Mutating a minibinder against a YgiT-type zinc finger

The target is a YgiT-type zinc finger from Gammaproteobacteria.

Target sequence: MDKVCNFCGNKNFRMKKVQYIYKHNGKYLIVDNVPCEECEYCGEQYFEAQSLKKIEADFNKIYFSGKEPKKKIQIPVEEFMDIESV

Starting binder: GEINMEVDNLSDLPEYAEKLEEVVAEAEGSGDPEVRRLLKKVKREVRMLKKIIKNKGADKDAVPSPQSIKRTQRMANRIRRRINQ

The predicted pose of the binder on its target:
Amino acid sequence: MDKVCNFCGNKNFRMKKVQYIYKHNGKYLIVDNVPCEECEYCGEQYFEAQSLKKIEADFNKIYFSGKEPKKKIQIPVEEFMDIESV
Amino acid sequence: GEINMEVDNLSDLPEYAEKLEEVVAEAEGSGDPEVRRLLKKVKREVRMLKKIIKNKGADKDAVPSPQSIKRTQRMANRIRRRINQ
Repeated sequence: MDKVCNFCGNKNFRMKKVQYIYKHNGKYLIVDNVPCEECEYCGEQYFEAQSLKKIEADFNKIYFSGKEPKKKIQIPVEEFMDIESV
Repeated sequence: GEINMEVDNLSDLPEYAEKLEEVVAEAEGSGDPEVRRLLKKVKREVRMLKKIIKNKGADKDAVPSPQSIKRTQRMANRIRRRINQ
């Protein structure tokens, strides 16, 4: 009886693969198709510690050990004070 | 004050659990039905976090998503606001 949703107490979970956006110290890593368990009642999501350890290790290899990611994307950044009035 | 902690890594979980436990201790014994309902949820997360910490993040341990963690922090902050009314 160990797996119970922390939020609602429901015991039924569905398995999904989701995009995980890892953010640490102002840097980002997007990881596609990460397995998670989602509570069938309230939708809260849980990840295996093994999955999170892999993501953290991959982040460190990419940013600090020269690993090339599968791909990179560009995300535009705005400074709020520079945005024109409407 | 309010809890607004960034929980990025498994190594952040002990501090996160400590902050939640502070709220539990502050609110223990409240007669407010809403506080009691919210505490039940926060206590469940504390138990899960303590298991993860004790197991040092065993591979199969289920860890709440970043969104779930933010939601729990909002619940804890709501508890604090209500007990200070």

The structures here are computer models, so every effect on binding is a prediction and not a measurement.

The first design makes the binder mutation I53V in helix 2, where the isoleucine has no steady contact with the target. Predicted binding is improved, and this becomes the parent sequence. The valine makes no steady contact either, although binder L10 gains a backbone hydrogen bond to target E56. The smaller side chain may let the binder's helices settle differently.

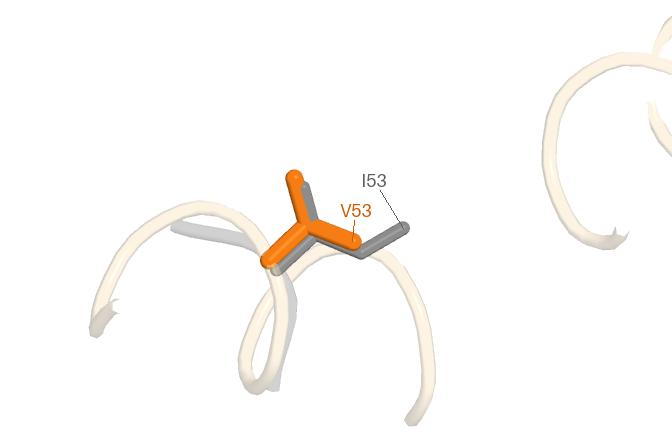
I53V, with no target residue near enough to draw; in the close-ups, old side chains are gray, new ones orange and target residues blue. In every panel, a dashed line is a polar contact in that particular model; only those that persist from model to model count as bonds in the text.

Next come K41L, E45Y and V63I. Binder K41 lies against target F7 and hydrogen-bonds to its backbone, while E45 grazes target N6. V63, in the binder's strand, pairs backbones with target F47 and rests on A49 and L52. Predicted binding is essentially unchanged, so the parent stays. The leucine keeps only the packing, the tyrosine brushes target N6 and E44, and the isoleucine preserves valine's contacts, perhaps because both are beta-branched and suit a strand.

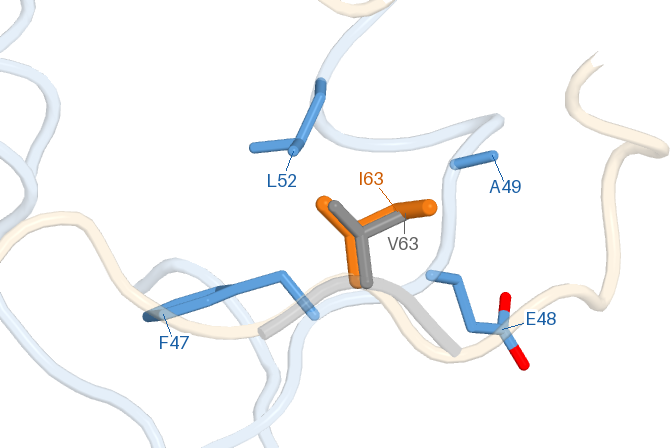
V63I beside target F47, E48, A49 and L52.

Another design combines L10F, R44W and D59E. In helix 1, binder L10 leans on target K53, besides its backbone bond to E56. R44, in helix 2, packs and hydrogen-bonds at target N6. The loop residue D59 makes backbone bonds with target A49 and Q50 and a salt bridge with K53. The result is a large predicted loss. Both aromatics touch more of the target, but the hydrogen bond to N6 goes, and the glutamate gives up the salt bridge and the A49 bond. Extra packing may not repay those polar contacts.

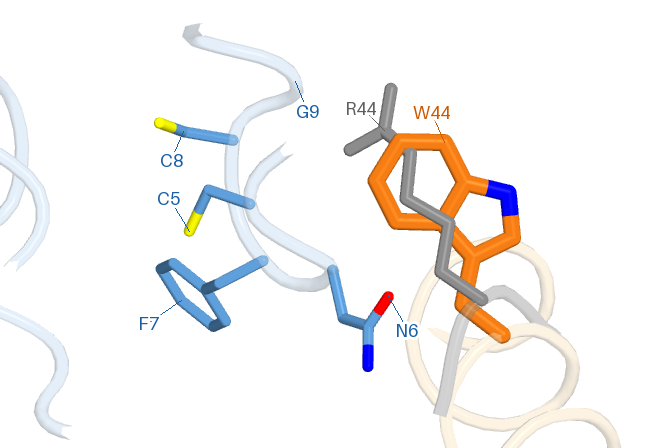
R44W with target C5, N6, F7, C8 and G9.

K41W alone replaces the binder lysine that meets target F7. Predicted binding is reduced. Tryptophan retains both the packing and the hydrogen bond, so the contacts do not explain the loss.

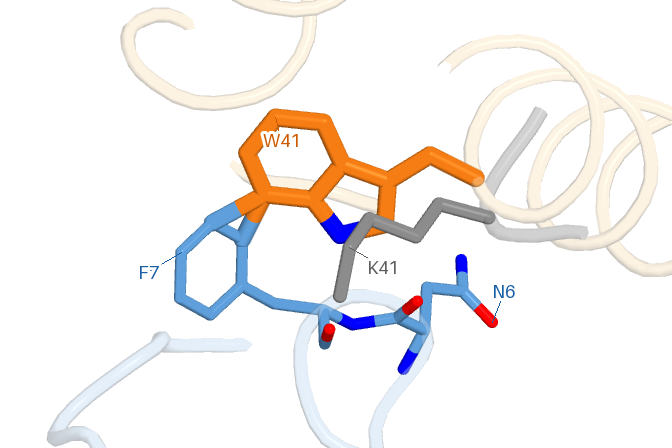
K41W next to target N6 and F7.

L10F and D59E, at the binder positions facing target K53, now accompany R44K, which replaces the arginine on target N6. Again, predicted binding is greatly reduced. The lysine stays against N6, but the glutamate still lacks the salt bridge, possibly because its extra length misplaces the charge. With two very different residues at binder position 44 faring alike, suspicion falls on the shared mutations.

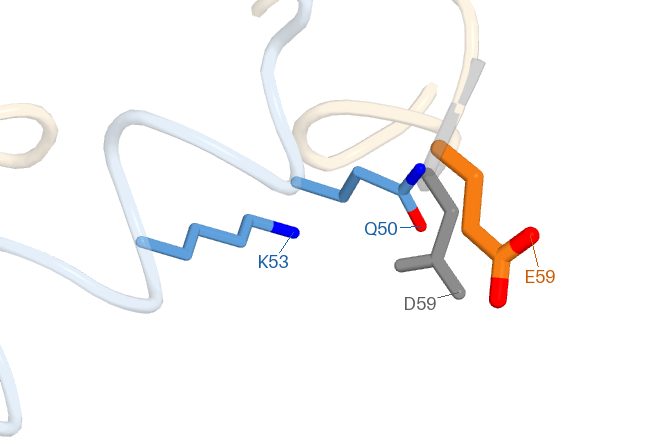
D59E near target Q50 and K53.

The next design pairs L10F with S65K. Binder L10 sits on target K53, while S65, just past the strand, pairs backbones with target Q45 and nestles against Q45 and F47. A large predicted loss follows. The model cannot place this binder with confidence, so there are no new contacts to interpret.

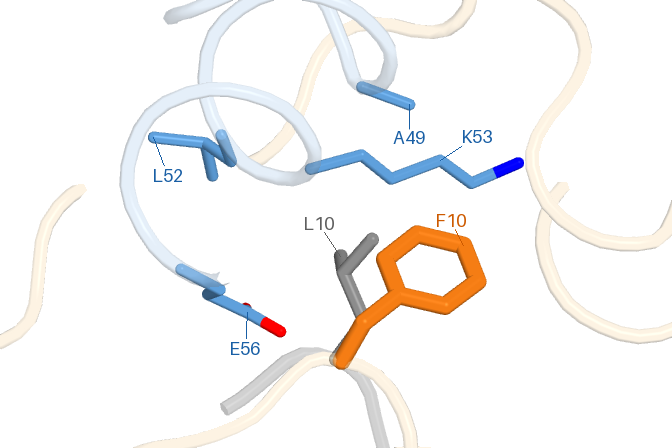
L10F with target A49, L52, K53 and E56.

V63L changes only the binder valine that pairs with target F47 and touches A49 and L52. Predicted binding is sharply reduced. Leucine keeps those contacts, but elsewhere binder L10 loses its bond to target E56, and binder K41 and M48 stop packing on target F7 and Y46, respectively. Leucine branches farther from the backbone than valine or isoleucine, which may nudge the whole binder out of position.

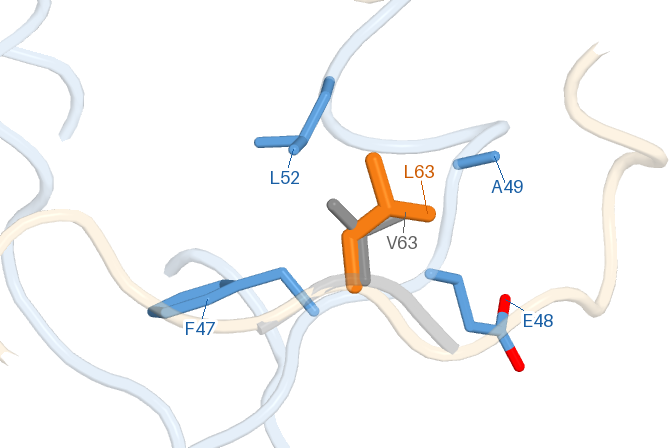
V63L beside target F47, E48, A49 and L52.

K41N and R71F alter two binder residues that lie against target F7. R71, in helix 3, also forms a salt bridge with target E44. Together they give a predicted loss. The short asparagine only skims target N6 and F7, and the phenylalanine keeps the F7 packing but cannot pair with a charge. Either could contribute.

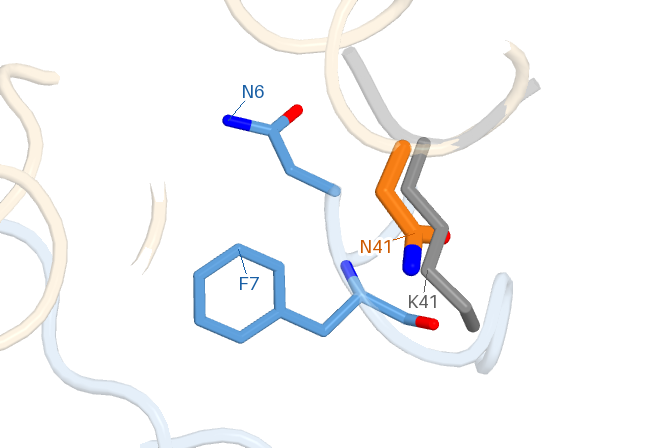
K41N next to target N6 and F7.

Then come A58S and V63N. Binder A58, in a loop, lightly touches target A49 and K53, and V63 rests on target A49 and L52. Here the predicted loss is large. The serine only grazes A49, while the asparagine keeps the pairing with target F47, and even adds a hydrogen bond, but no longer packs on A49. A polar amide probably suits this hydrophobic patch poorly, though its effect is not isolated.

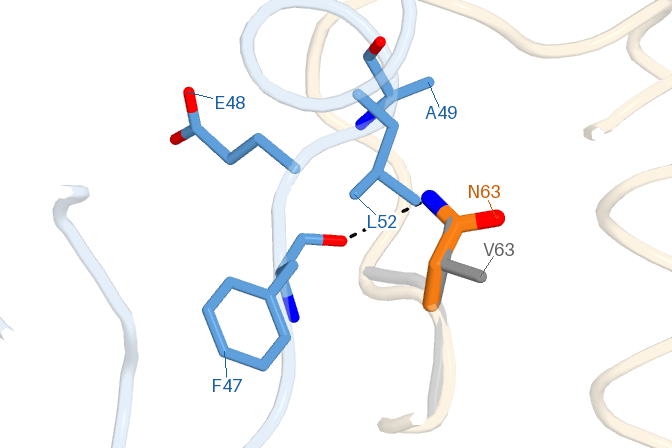
V63N beside target F47, E48, A49 and L52.

L10F, at the binder leucine on target K53, is next combined with K41L, at the lysine on target F7. Predicted binding falls steeply. The phenylalanine spreads onto target A49 and L52 but loses the backbone bond to E56, and binder D59 loses its salt bridge despite being unmutated. Since K41L appeared earlier in a neutral design, the likelier cause is the bulky ring crowding the target's helix.

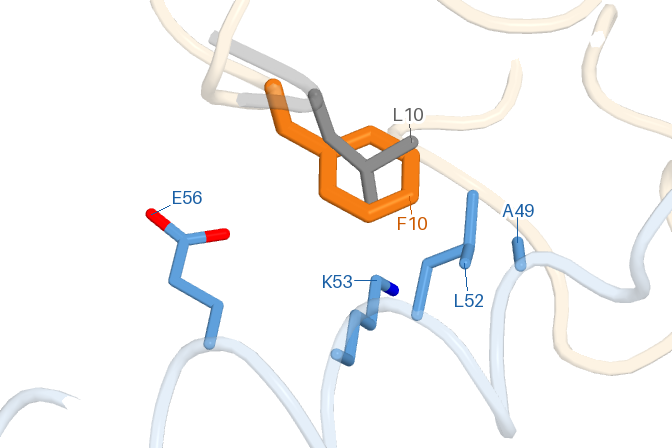
L10F against target A49, L52, K53 and E56.

N4D and K50Q change a binder loop and helix 2, at positions with no steady target contact. Predicted binding is greatly improved, and both join I53V in the parent sequence. Neither new residue settles against the target, and the added contact is between binder M48 and target K3. Both mutations make the binder less positive, which might help near the target's lysines, but the contacts offer little explanation.

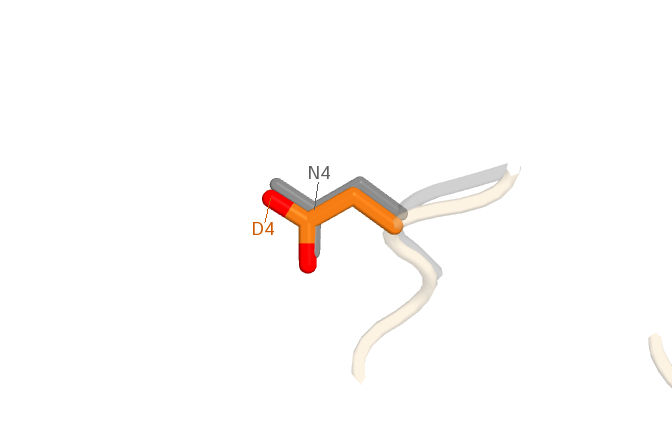
N4D, with no target residue close enough to draw.

N9H, K41R and M75G follow. Binder N9, in a loop, hydrogen-bonds to target Y22 and H24 and touches E56. K41 and the helix 3 residue M75 both meet target F7. There is no clear change in predicted binding, and the parent is kept. Histidine trades the hydrogen bonds for packing, arginine reproduces lysine's contacts, and glycine leaves F7 untouched. The lost interactions may be dispensable, or the changes may offset one another.

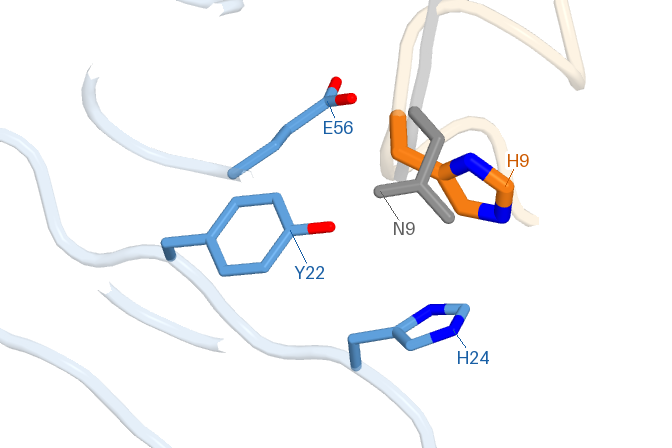
N9H among target Y22, H24 and E56.

R71Y alone replaces the binder arginine that packs on target F7 and pairs with target E44. This brings a large predicted loss. Tyrosine keeps the packing but not the salt bridge, and binder E45 loses a hydrogen bond to target N6. As with phenylalanine earlier, a ring seems unable to stand in for the positive charge.

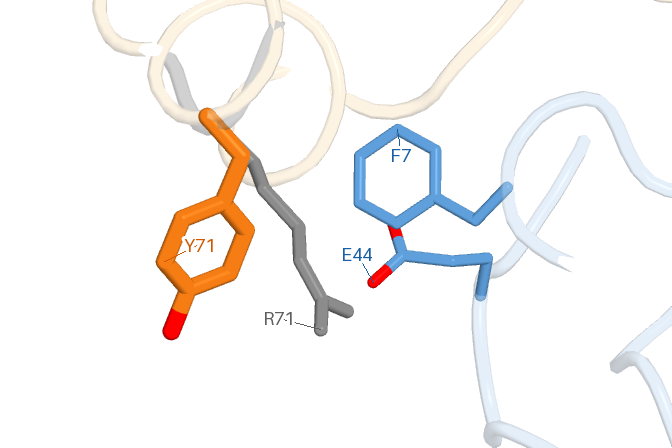
R71Y with target F7 and E44.

S65V and S68T enlarge two binder serines. S65 pairs backbones with target Q45, and S68, in helix 3, hydrogen-bonds to target E44. Predicted binding is much reduced. Threonine keeps its bond, but valine loses the backbone pairing while packing on target Q45, Y46 and F47. Binder K41, R44 and E45 also lose their hydrogen bonds around target N6 and F7, suggesting that the added bulk shifts the binder.

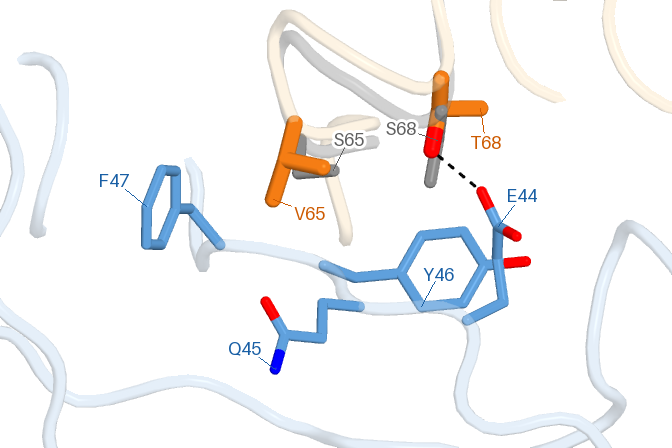
S65V and S68T along target E44, Q45, Y46 and F47.

Another design brings N9T, R36Q and A62W. Binder N9 hydrogen-bonds to target Y22 and H24, R36 in helix 2 has no steady contact, and A62 in the strand touches only target K3. The outcome is a predicted gain, and all three enter the parent sequence. Threonine packs on target Y22, H24 and E56, glutamine stays clear of the target, and tryptophan extends across target K3, F13, E37 and Y46. Covering that partly aromatic surface is a plausible cause, though the mutations are not tested separately.

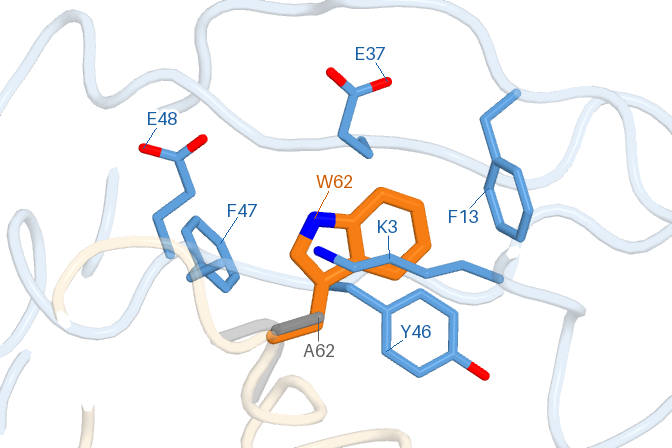
A62W with target K3, F13, E37, Y46, F47 and E48.

K41L now comes with M48N. Binder K41 packs and hydrogen-bonds at target F7, while M48, also in helix 2, lies across target N6 and Y46. Predicted binding drops substantially, and the parent stands. Leucine again keeps only the packing, and asparagine leaves Y46 and hardly reaches N6. Given the earlier neutral design with K41L, losing methionine's long, nonpolar side chain is the more likely problem.

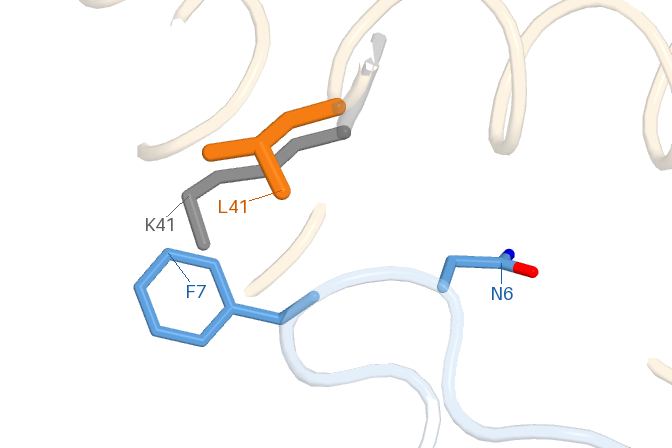
K41L next to target N6 and F7.

The best design overall carries N4D, N9T, R36Q, K50Q, I53V and A62W, with a confidently modeled interface and a large predicted gain over the start.

Final binder: GEIDMEVDTLSDLPEYAEKLEEVVAEAEGSGDPEVQRLLKKVKREVRMLQKIVKNKGADKDWVPSPQSIKRTQRMANRIRRRINQ

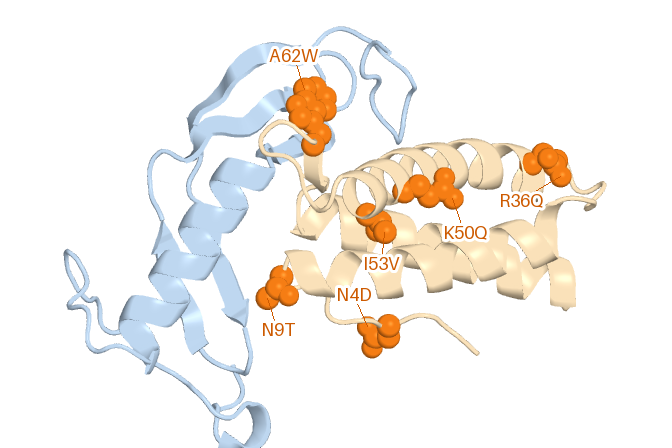
The final complex, with the target pale blue, the binder pale orange and side chains that differ from the start as orange spheres.

The predictions favor a binder that pairs its backbone with target Q45, F47, A49 and Q50. Along that stretch, binder position 63 wants a beta-branched hydrophobic residue against target A49 and L52, while position 62 has room for tryptophan. Small serines appear best at binder positions 65 and 68, and the binder's D59 and R71 supply salt bridges to target K53 and E44, respectively. Leucine at binder position 10 suits the target's helix, methionine at 48 covers target N6 and Y46, and lysine or arginine at 41 meets target F7. Positions outside the interface also deserve attention, since the largest predicted gain comes from there.

The predictions argue against V63L, R71Y and K41W, each unfavorable on its own. L10F, D59E, V63N, M48N and larger residues at binder position 65 also look risky, although they are seen only in combinations. Added bulk seems welcome beside target F13 and Y46, but elsewhere it often comes with lost hydrogen bonds or salt bridges.